Student: Which surface does this nanobody cover on its target, an ASCH domain-containing protein from Cytophagaceae?

The target sequence, which may be one domain of the protein: MTLGFRTKWGKPPRPTEFEEKILDGRKKHTLREDPKDRWKAGNSIQFVVGNRTKDRRQFATGECTATQSVYLYTEIDSGRIGIQVNGRTLNRQAIELFVLNDGFDSLVEFDNWFRPLIENAPGKLLIRKLIHWTNLRY

The starting nanobody: DVQLQASGGGSVQAGGSLRLSCVASQNISDFYLTGWYRQVPGSQRERVALIVGTIIAYAGSVEGRFTISRDNAKNSIYLQMNNLKPEDSAVYYCRAVNSGDYWGQGTQVTVSS

Modelled complex:
């Protein structure tokens, strides 16, 4: 199964460095839509940049080691992004680690990426599959 | 304290093969990243082949010619290098990462035309 990774993002666009972070072990997972529940432990992964472009390039192969269900939302009182993994609410310290393990440099960058998706989601609840390729678990 | 001992370098003609070995002083399964890097004098050390969790990755210049593997029973990481080219000449370093970041001492590979 293919996982495509963006190389630039934001306003102005800046390098995501997701390829580098995957290959040096900083990025340990990714959040994807999986409405048909296709991702399972044991699935092969093709890691790709430039997907759907003439510059498409596979940079690694791997294996899905686990999946976890993730809910992303905004906390009512604080307006900060909240995360549940397999029905367990992450505290603020665990959210900071989750963000780094997902390949973002900070909570601010993670927030900038996901907040528009949360706000446009039904019920303002973004549902994603957490796809793992390491032994990390939440 | 982790020690990595690299070996298997040498001189070969273009088209030849070499197998590099790296023996770790502790269980190789304790590292989430293991791999091989190379350096030519005057250049930065570059990635050659990696194992990161279940991920296997190769530099584009070596893909299809080099194979990285691990043998947990021998606490070893290998790099099989086939169809060697003069541009593959470098010092090859193994690397292992867990909570620390450890490097082998290097082994010289020289490929003559």
């Amino acid at each position: 199964m293919t996982l495509g990774f963006r190389t630039k993002w934001g306003k102005p666009p800046r390098p995501t460095e997701f390829e580098e972070k995957i290959l040096d072990g900083r990025k340990k997972h990714t959040l994807r839509e999986d409405p048909k529940d296709r991702w399972k432990a044991g699935n092969s992964i093709q890691f790709v940049v430039g997907n759907r472009t003439k510059d498409r390039r596979q940079f690694a192969t791997g294996e899905c080691t686990a999946t976890q269900s993730v809910y992303l939302y905004t906390e009512i009182d604080s307006g900060r992004i909240g995360i549940q993994v397999n029905g367990r609410t992450l505290n603020r310290q665990a959210i900071e680690l989750f963000v780094l393990n997902d390949g973002f440099d900070s909570l601010v960058e993670f927030d900038n990426w996901f907040r528009p998706l949360i706000e446009n989601a039904p019920g303002k609840l973004l549902i994603r599959k957490l796809i793992h390729w390491t032994n990390l678990r939440y | 304290d982790v020690q990595l001992q690299a070996s298997g370098g040498g001189s070969v003609q273009a088209g030849g093969s070499l197998r590099l070995s790296c023996v770790a002083s502790q269980n190789i399964s304790d590292f989430y990243l293991t791999g091989w890097y190379r350096q030519v004098p005057g250049s930065q050390r570059e990635r050659v082949a990696l194992i990161v969790g279940t991920i296997i990755a190769y530099a584009g210049s070596v893909e299809g010619r080099f194979t990285i593997s691990r043998d947990n029973a021998k606490n070893s990481i290998y790099l099989q290098m086939n169809n060697l080219k003069p541009e593959d000449s470098a010092v090859y370093y193994c690397r292992a990462v867990n909570s620390g970041d450890y490097w082998g001492q290097g082994t010289q590979v020289t490929v003559s035309s």

Tutor: It covers a patch where a helix meets strands. The target's Leu23 and Asp24 lie in the helix, Phe47 and the stretch from Ala60 to Glu63 lie in strands, and Trp133 sits in a nearby loop. The binder mostly uses CDR2, with some contact from CDR1. Numbering runs sequentially along each chain, not by an antibody scheme. All structures and binding outcomes here are computed predictions, not measurements.

Student: What does Y32Q, in the binder's CDR1, do to the starting design?

Tutor: The mutant is expected to be a weaker binder. Tyr32 only grazes the target's Asp24 and Gly25, yet with glutamine there is no reliable placement of the nanobody. So light a contact doesn't explain the loss, though the ring may help shape CDR1.

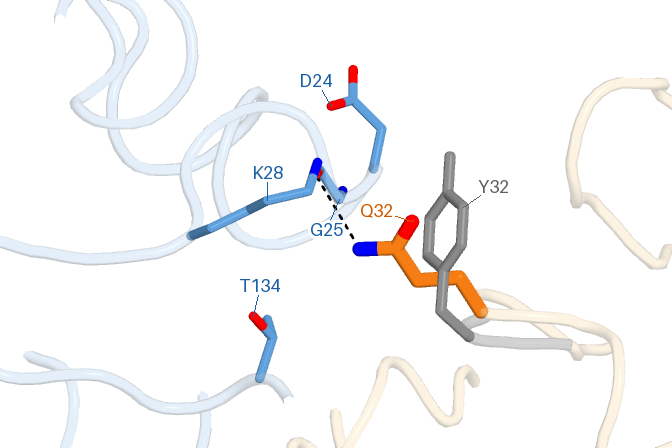
Y32Q near the target's Asp24, Gly25, Lys28 and Thr134, with the old side chain in gray, the new one in orange and target residues in blue. The close-ups each come from a single predicted structure, whose polar contacts are dashed; the text follows the consensus of the predictions, so the two can differ.

Student: And I56V, in CDR2?

Tutor: Predicted binding stays about the same, so the starting sequence remains the working design. Ile56 forms a backbone-to-backbone hydrogen bond with the target's Thr61, and Val56 keeps it. Removing a side-chain carbon leaves the bonding atoms in place.

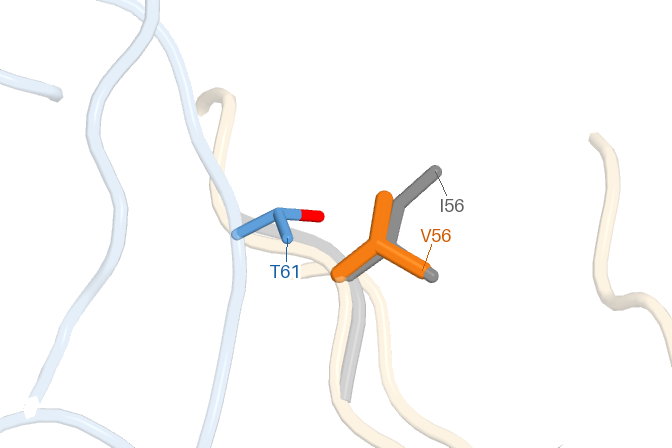
I56V beside the target's Thr61.

Student: What about its neighbor, with I55Y?

Tutor: That is expected to make a weaker binder. Ile55 rests against the target's Phe47 and Trp133, a hydrophobic surface suited to an aliphatic side chain. With tyrosine, the complex can't be modelled with confidence. The ring is probably too bulky for the space.

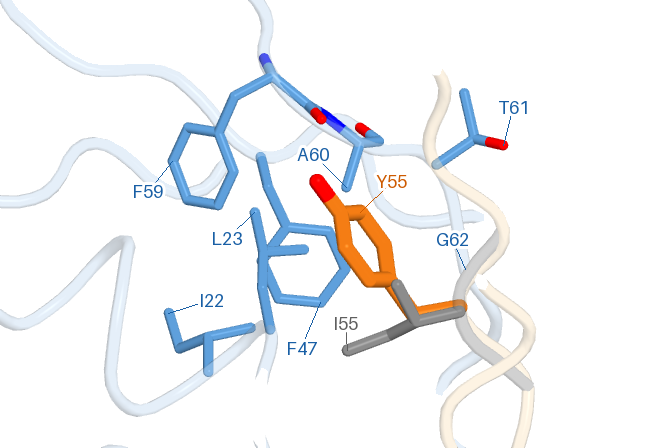
I55Y laid onto the working design's pose, with target residues including Ile22, Leu23, Phe47 and Phe59.

Student: Arginine is more flexible. How does I55R fare?

Tutor: It too is expected to be a weaker binder. Isoleucine's fit against Phe47 and Trp133 gives way to an uncertain pose. Arginine can bend, but it is long and charged, and burying a charge without a partner is costly, which may be the trouble here.

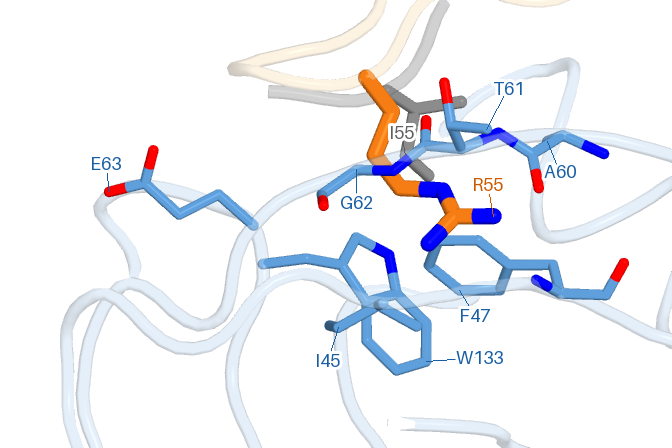
I55R laid onto the working design's pose, with target residues including Ile45, Phe47, Glu63 and Trp133.

Student: Back in CDR1, what happens with Y32P?

Tutor: We should expect a weaker binder. Tyrosine's faint touch on Asp24 and Gly25 is replaced by no dependable arrangement at all. Proline restricts the backbone, but glutamine also lost the pose, so the missing tyrosine is the simpler suspect.

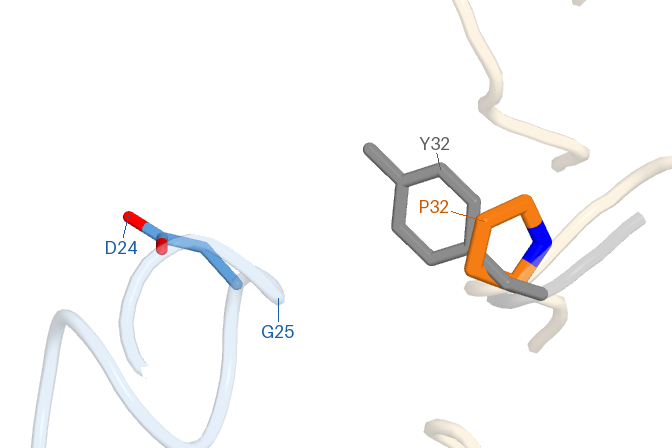
Y32P near the target's Asp24 and Gly25.

Student: And Y32D?

Tutor: Again, a weaker binder is expected, and the pose is uncertain. Aspartate brings negative charge to where tyrosine brushed the target's Asp24, so repulsion is possible. That cannot account for the neutral replacements, however. All three remove the aromatic ring, which seems to matter more than its contacts suggest.

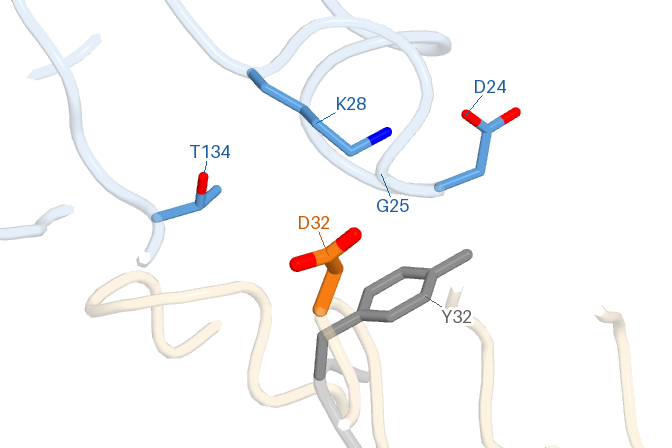
Y32D near the target's Asp24, Gly25, Lys28 and Thr134.

Student: What if position 56 becomes polar, with I56Q?

Tutor: The mutant is expected to bind about as well as the working design, which stays unchanged. Gln56 makes the same main-chain hydrogen bond to the target's Thr61 as isoleucine does. Hydrophobicity appears to count for little at this position.

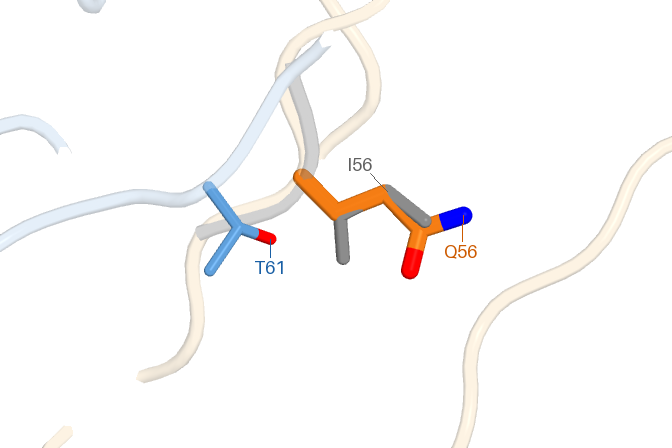
I56Q beside the target's Thr61.

Student: How does I55V compare?

Tutor: This one is expected to be a stronger binder, and it becomes the working design. Val55 keeps isoleucine's contacts with the target's Phe47 and Trp133 and adds Ile22. Valine is also hydrophobic and branched at the beta carbon, but has one carbon fewer. It plausibly settles further into a tight pocket, which would also fit the results for tyrosine and arginine.

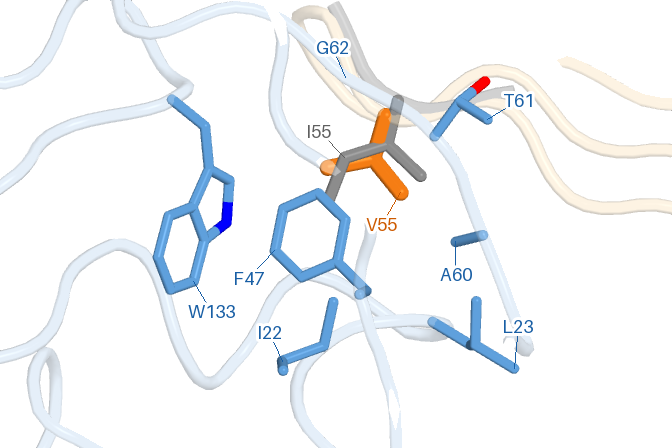
I55V among target residues including Ile22, Leu23, Phe47 and Trp133.

Student: With Val55 in place, what does T54V do?

Tutor: It is expected to be a much weaker binder. In the working design, Thr54 lies against the target's Gly62, Glu63 and Thr65. Its hydroxyl hydrogen-bonds to the backbone of Glu63 and Trp133, and its own backbone also bonds to that of Trp133. With valine, no convincing pose remains. The two side chains have nearly the same shape, but valine has a methyl in place of the hydroxyl, so those side-chain hydrogen bonds are very likely an anchor. Thr54 stays.

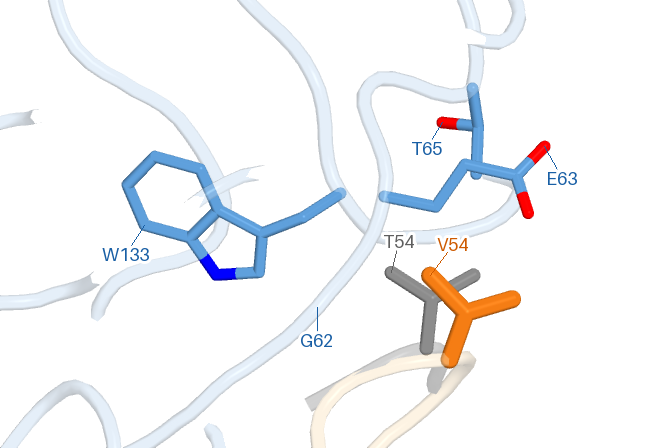
T54V beside the target's Gly62, Glu63, Thr65 and Trp133.

Student: What about L33I, in CDR1?

Tutor: Expected binding is essentially unchanged, and the mutation isn't carried forward. Leucine and isoleucine both lean on the target's Asp24. Elsewhere, the binder's Val52 picks up the target's Leu23, while Thr54 loses touch with Gly62. Either isomer seems adequate at this spot on the helix.

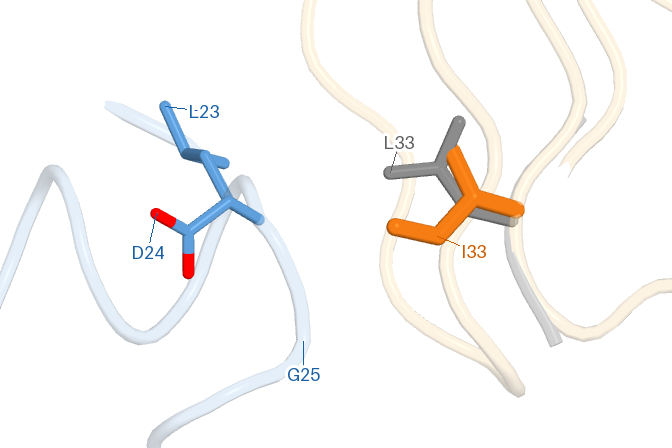
L33I beside the target's Leu23, Asp24 and Gly25.

Student: And the same swap in CDR2, L50I?

Tutor: Here a stronger binder is expected, so Ile50 joins Val55 in the working design. Position 50 meets the target's Leu23 both before and after, a natural hydrophobic pairing, and the binder's Arg47 now reaches Leu23 as well. Moving the branch closer to the backbone may let the residues around that leucine fit more closely.

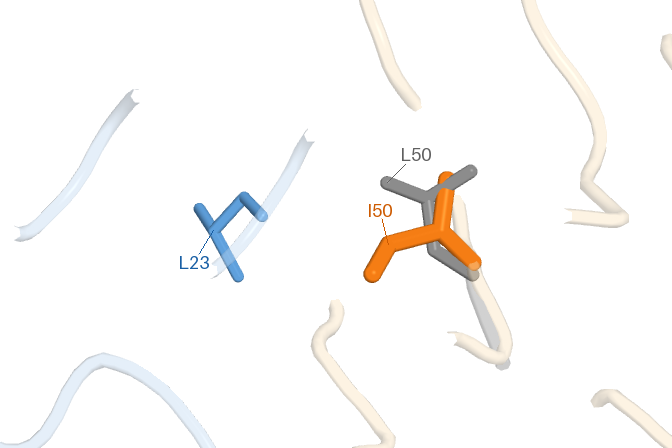
L50I beside the target's Leu23.

Student: What does G53Y do?

Tutor: The mutant is expected to be a much stronger binder, and Tyr53 is kept in the working design. Gly53 has no side chain and hardly meets the target's Trp133. Tyrosine extends to Lys28 and Thr134, both in target loops. The binder's Val52 also gains contact with Leu23, and Thr54 loses Gly62. Those same shifts came with L33I to little predicted effect, so the ring's own contacts are the likelier cause. An aromatic face can lie along a lysine's hydrocarbon chain and interact favorably with its charge.

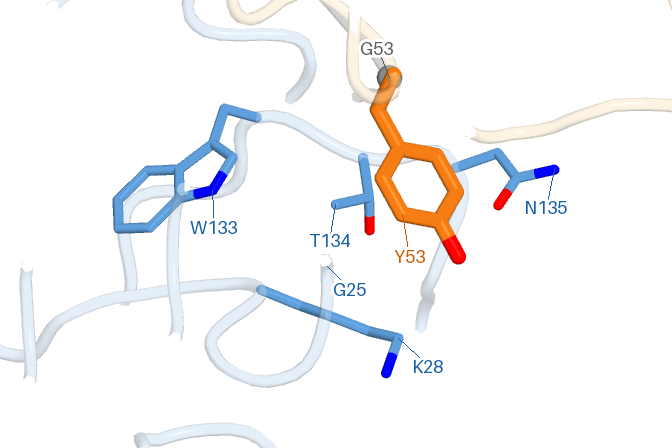
G53Y among the target's Gly25, Lys28, Trp133, Thr134 and Asn135.

Student: How does V55H fare in that design?

Tutor: A much weaker binder is expected. Valine nestles among the target's Ile22, Phe47 and Trp133, whereas histidine leaves the nanobody without a trustworthy position. Its ring is both larger and more polar, and either property could be at odds with a small hydrophobic pocket.

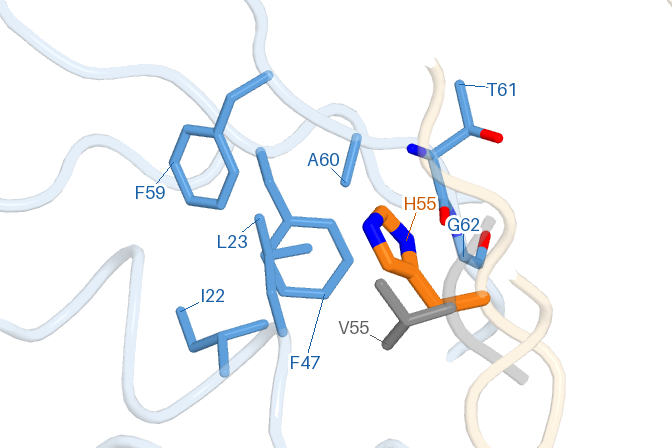
V55H laid onto the working design's pose, with target residues including Ile22, Leu23, Phe47 and Phe59.

Student: What happens with Y53D?

Tutor: It is expected to be a weaker binder than the working design. Asp53 still touches the target's Thr134 but loses tyrosine's contact with Lys28, and the binder's Val52 comes away from Leu23. An acid might seem a good partner for lysine, but no salt bridge appears. The short side chain probably can't replace the surface that the ring covers.

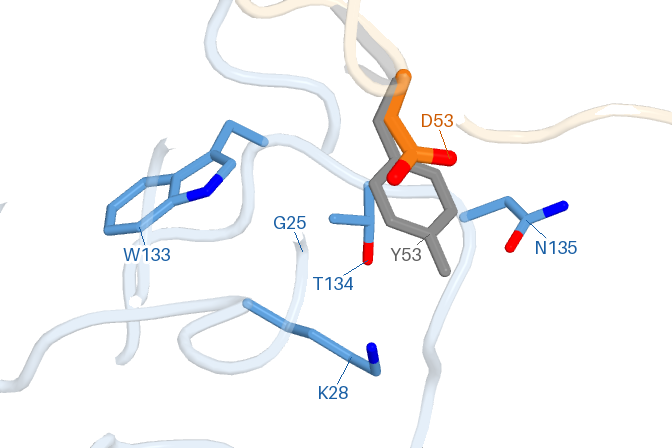
Y53D among the target's Gly25, Lys28, Trp133, Thr134 and Asn135.

Student: And the opposite charge, Y53R?

Tutor: That is expected to give a much weaker binder. Arg53 likewise keeps Thr134 and loses Lys28, so length alone doesn't seem to substitute for the ring. Placing a positive charge near the target's lysine may explain why the predicted drop is larger than with aspartate. Tyr53 remains.

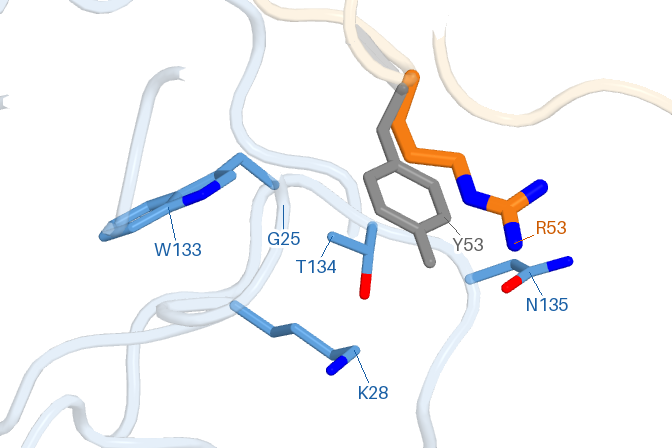
Y53R among the target's Gly25, Lys28, Trp133, Thr134 and Asn135.

Student: What about I56K?

Tutor: The prediction is for a binder of much the same strength, so the working design keeps Ile56. Lysine preserves the backbone hydrogen bond with the target's Thr61, as valine and glutamine did. A contact made through the main chain can evidently accommodate quite different side chains.

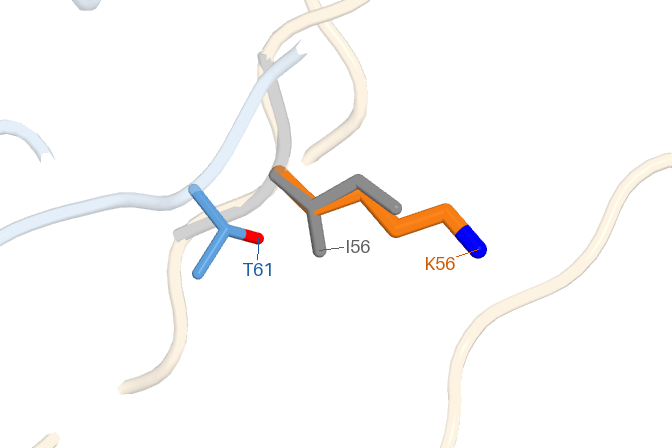
I56K beside the target's Thr61.

Student: And V55I, which restores the original residue?

Tutor: The reversion is expected to be a weaker binder. Ile55 holds on to the target's Phe47 and Trp133 but gives up Ile22, mirroring the earlier change. The preference for valine therefore persists with Ile50 and Tyr53 present, supporting the idea that one extra carbon spoils the fit.

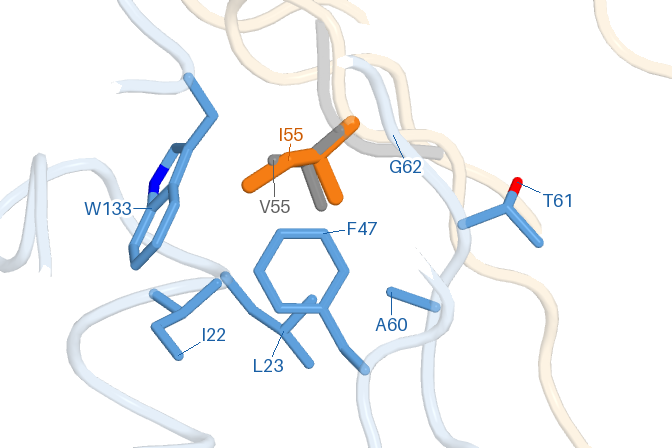
V55I among target residues including Ile22, Leu23, Phe47 and Trp133.

Student: Which design comes out best overall?

Tutor: The one carrying L50I + G53Y + I55V, all in CDR2. It is expected to be a much stronger binder than the starting nanobody, and its interface is modelled with confidence.

Its sequence is: DVQLQASGGGSVQAGGSLRLSCVASQNISDFYLTGWYRQVPGSQRERVAIIVYTVIAYAGSVEGRFTISRDNAKNSIYLQMNNLKPEDSAVYYCRAVNSGDYWGQGTQVTVSS

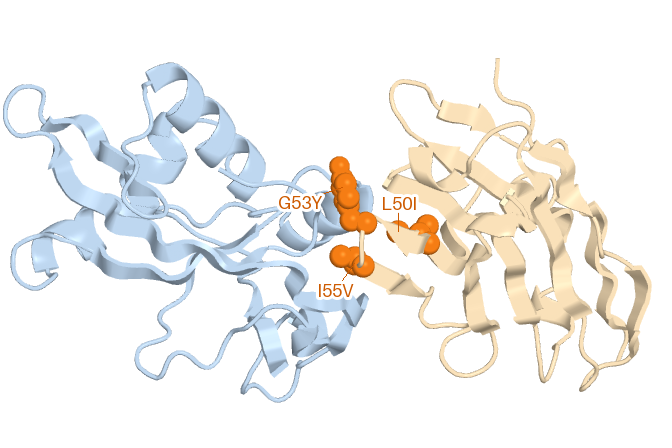
The whole final complex, with the target in pale blue, the binder in pale orange and the side chains that differ from the start as orange spheres.

Student: So what does this target want from a binder?

Tutor: The predictions favor a CDR2 that combines backbone hydrogen bonds with closely fitted side chains. At binder position 53 they favor tyrosine, against the target's Lys28 and Thr134. At 54 they favor threonine, whose hydroxyl bonds to the backbone of Glu63 and Trp133. At 55 they favor a small hydrophobic residue, valine, among Ile22, Phe47 and Trp133.

Around that core, the binder's Ile50 and Val52 cover the target's Leu23, with isoleucine preferred to leucine at 50, and the binder's Ala57 meets Ala60. Position 56 bonds to Thr61 through its backbone and accepts every side chain tried, while position 33 takes leucine or isoleucine against Asp24.

The predictions argue against either charge at 53, losing the hydroxyl at 54, and larger or polar residues at 55. They also favor keeping the binder's Tyr32, however little of the target it appears to touch.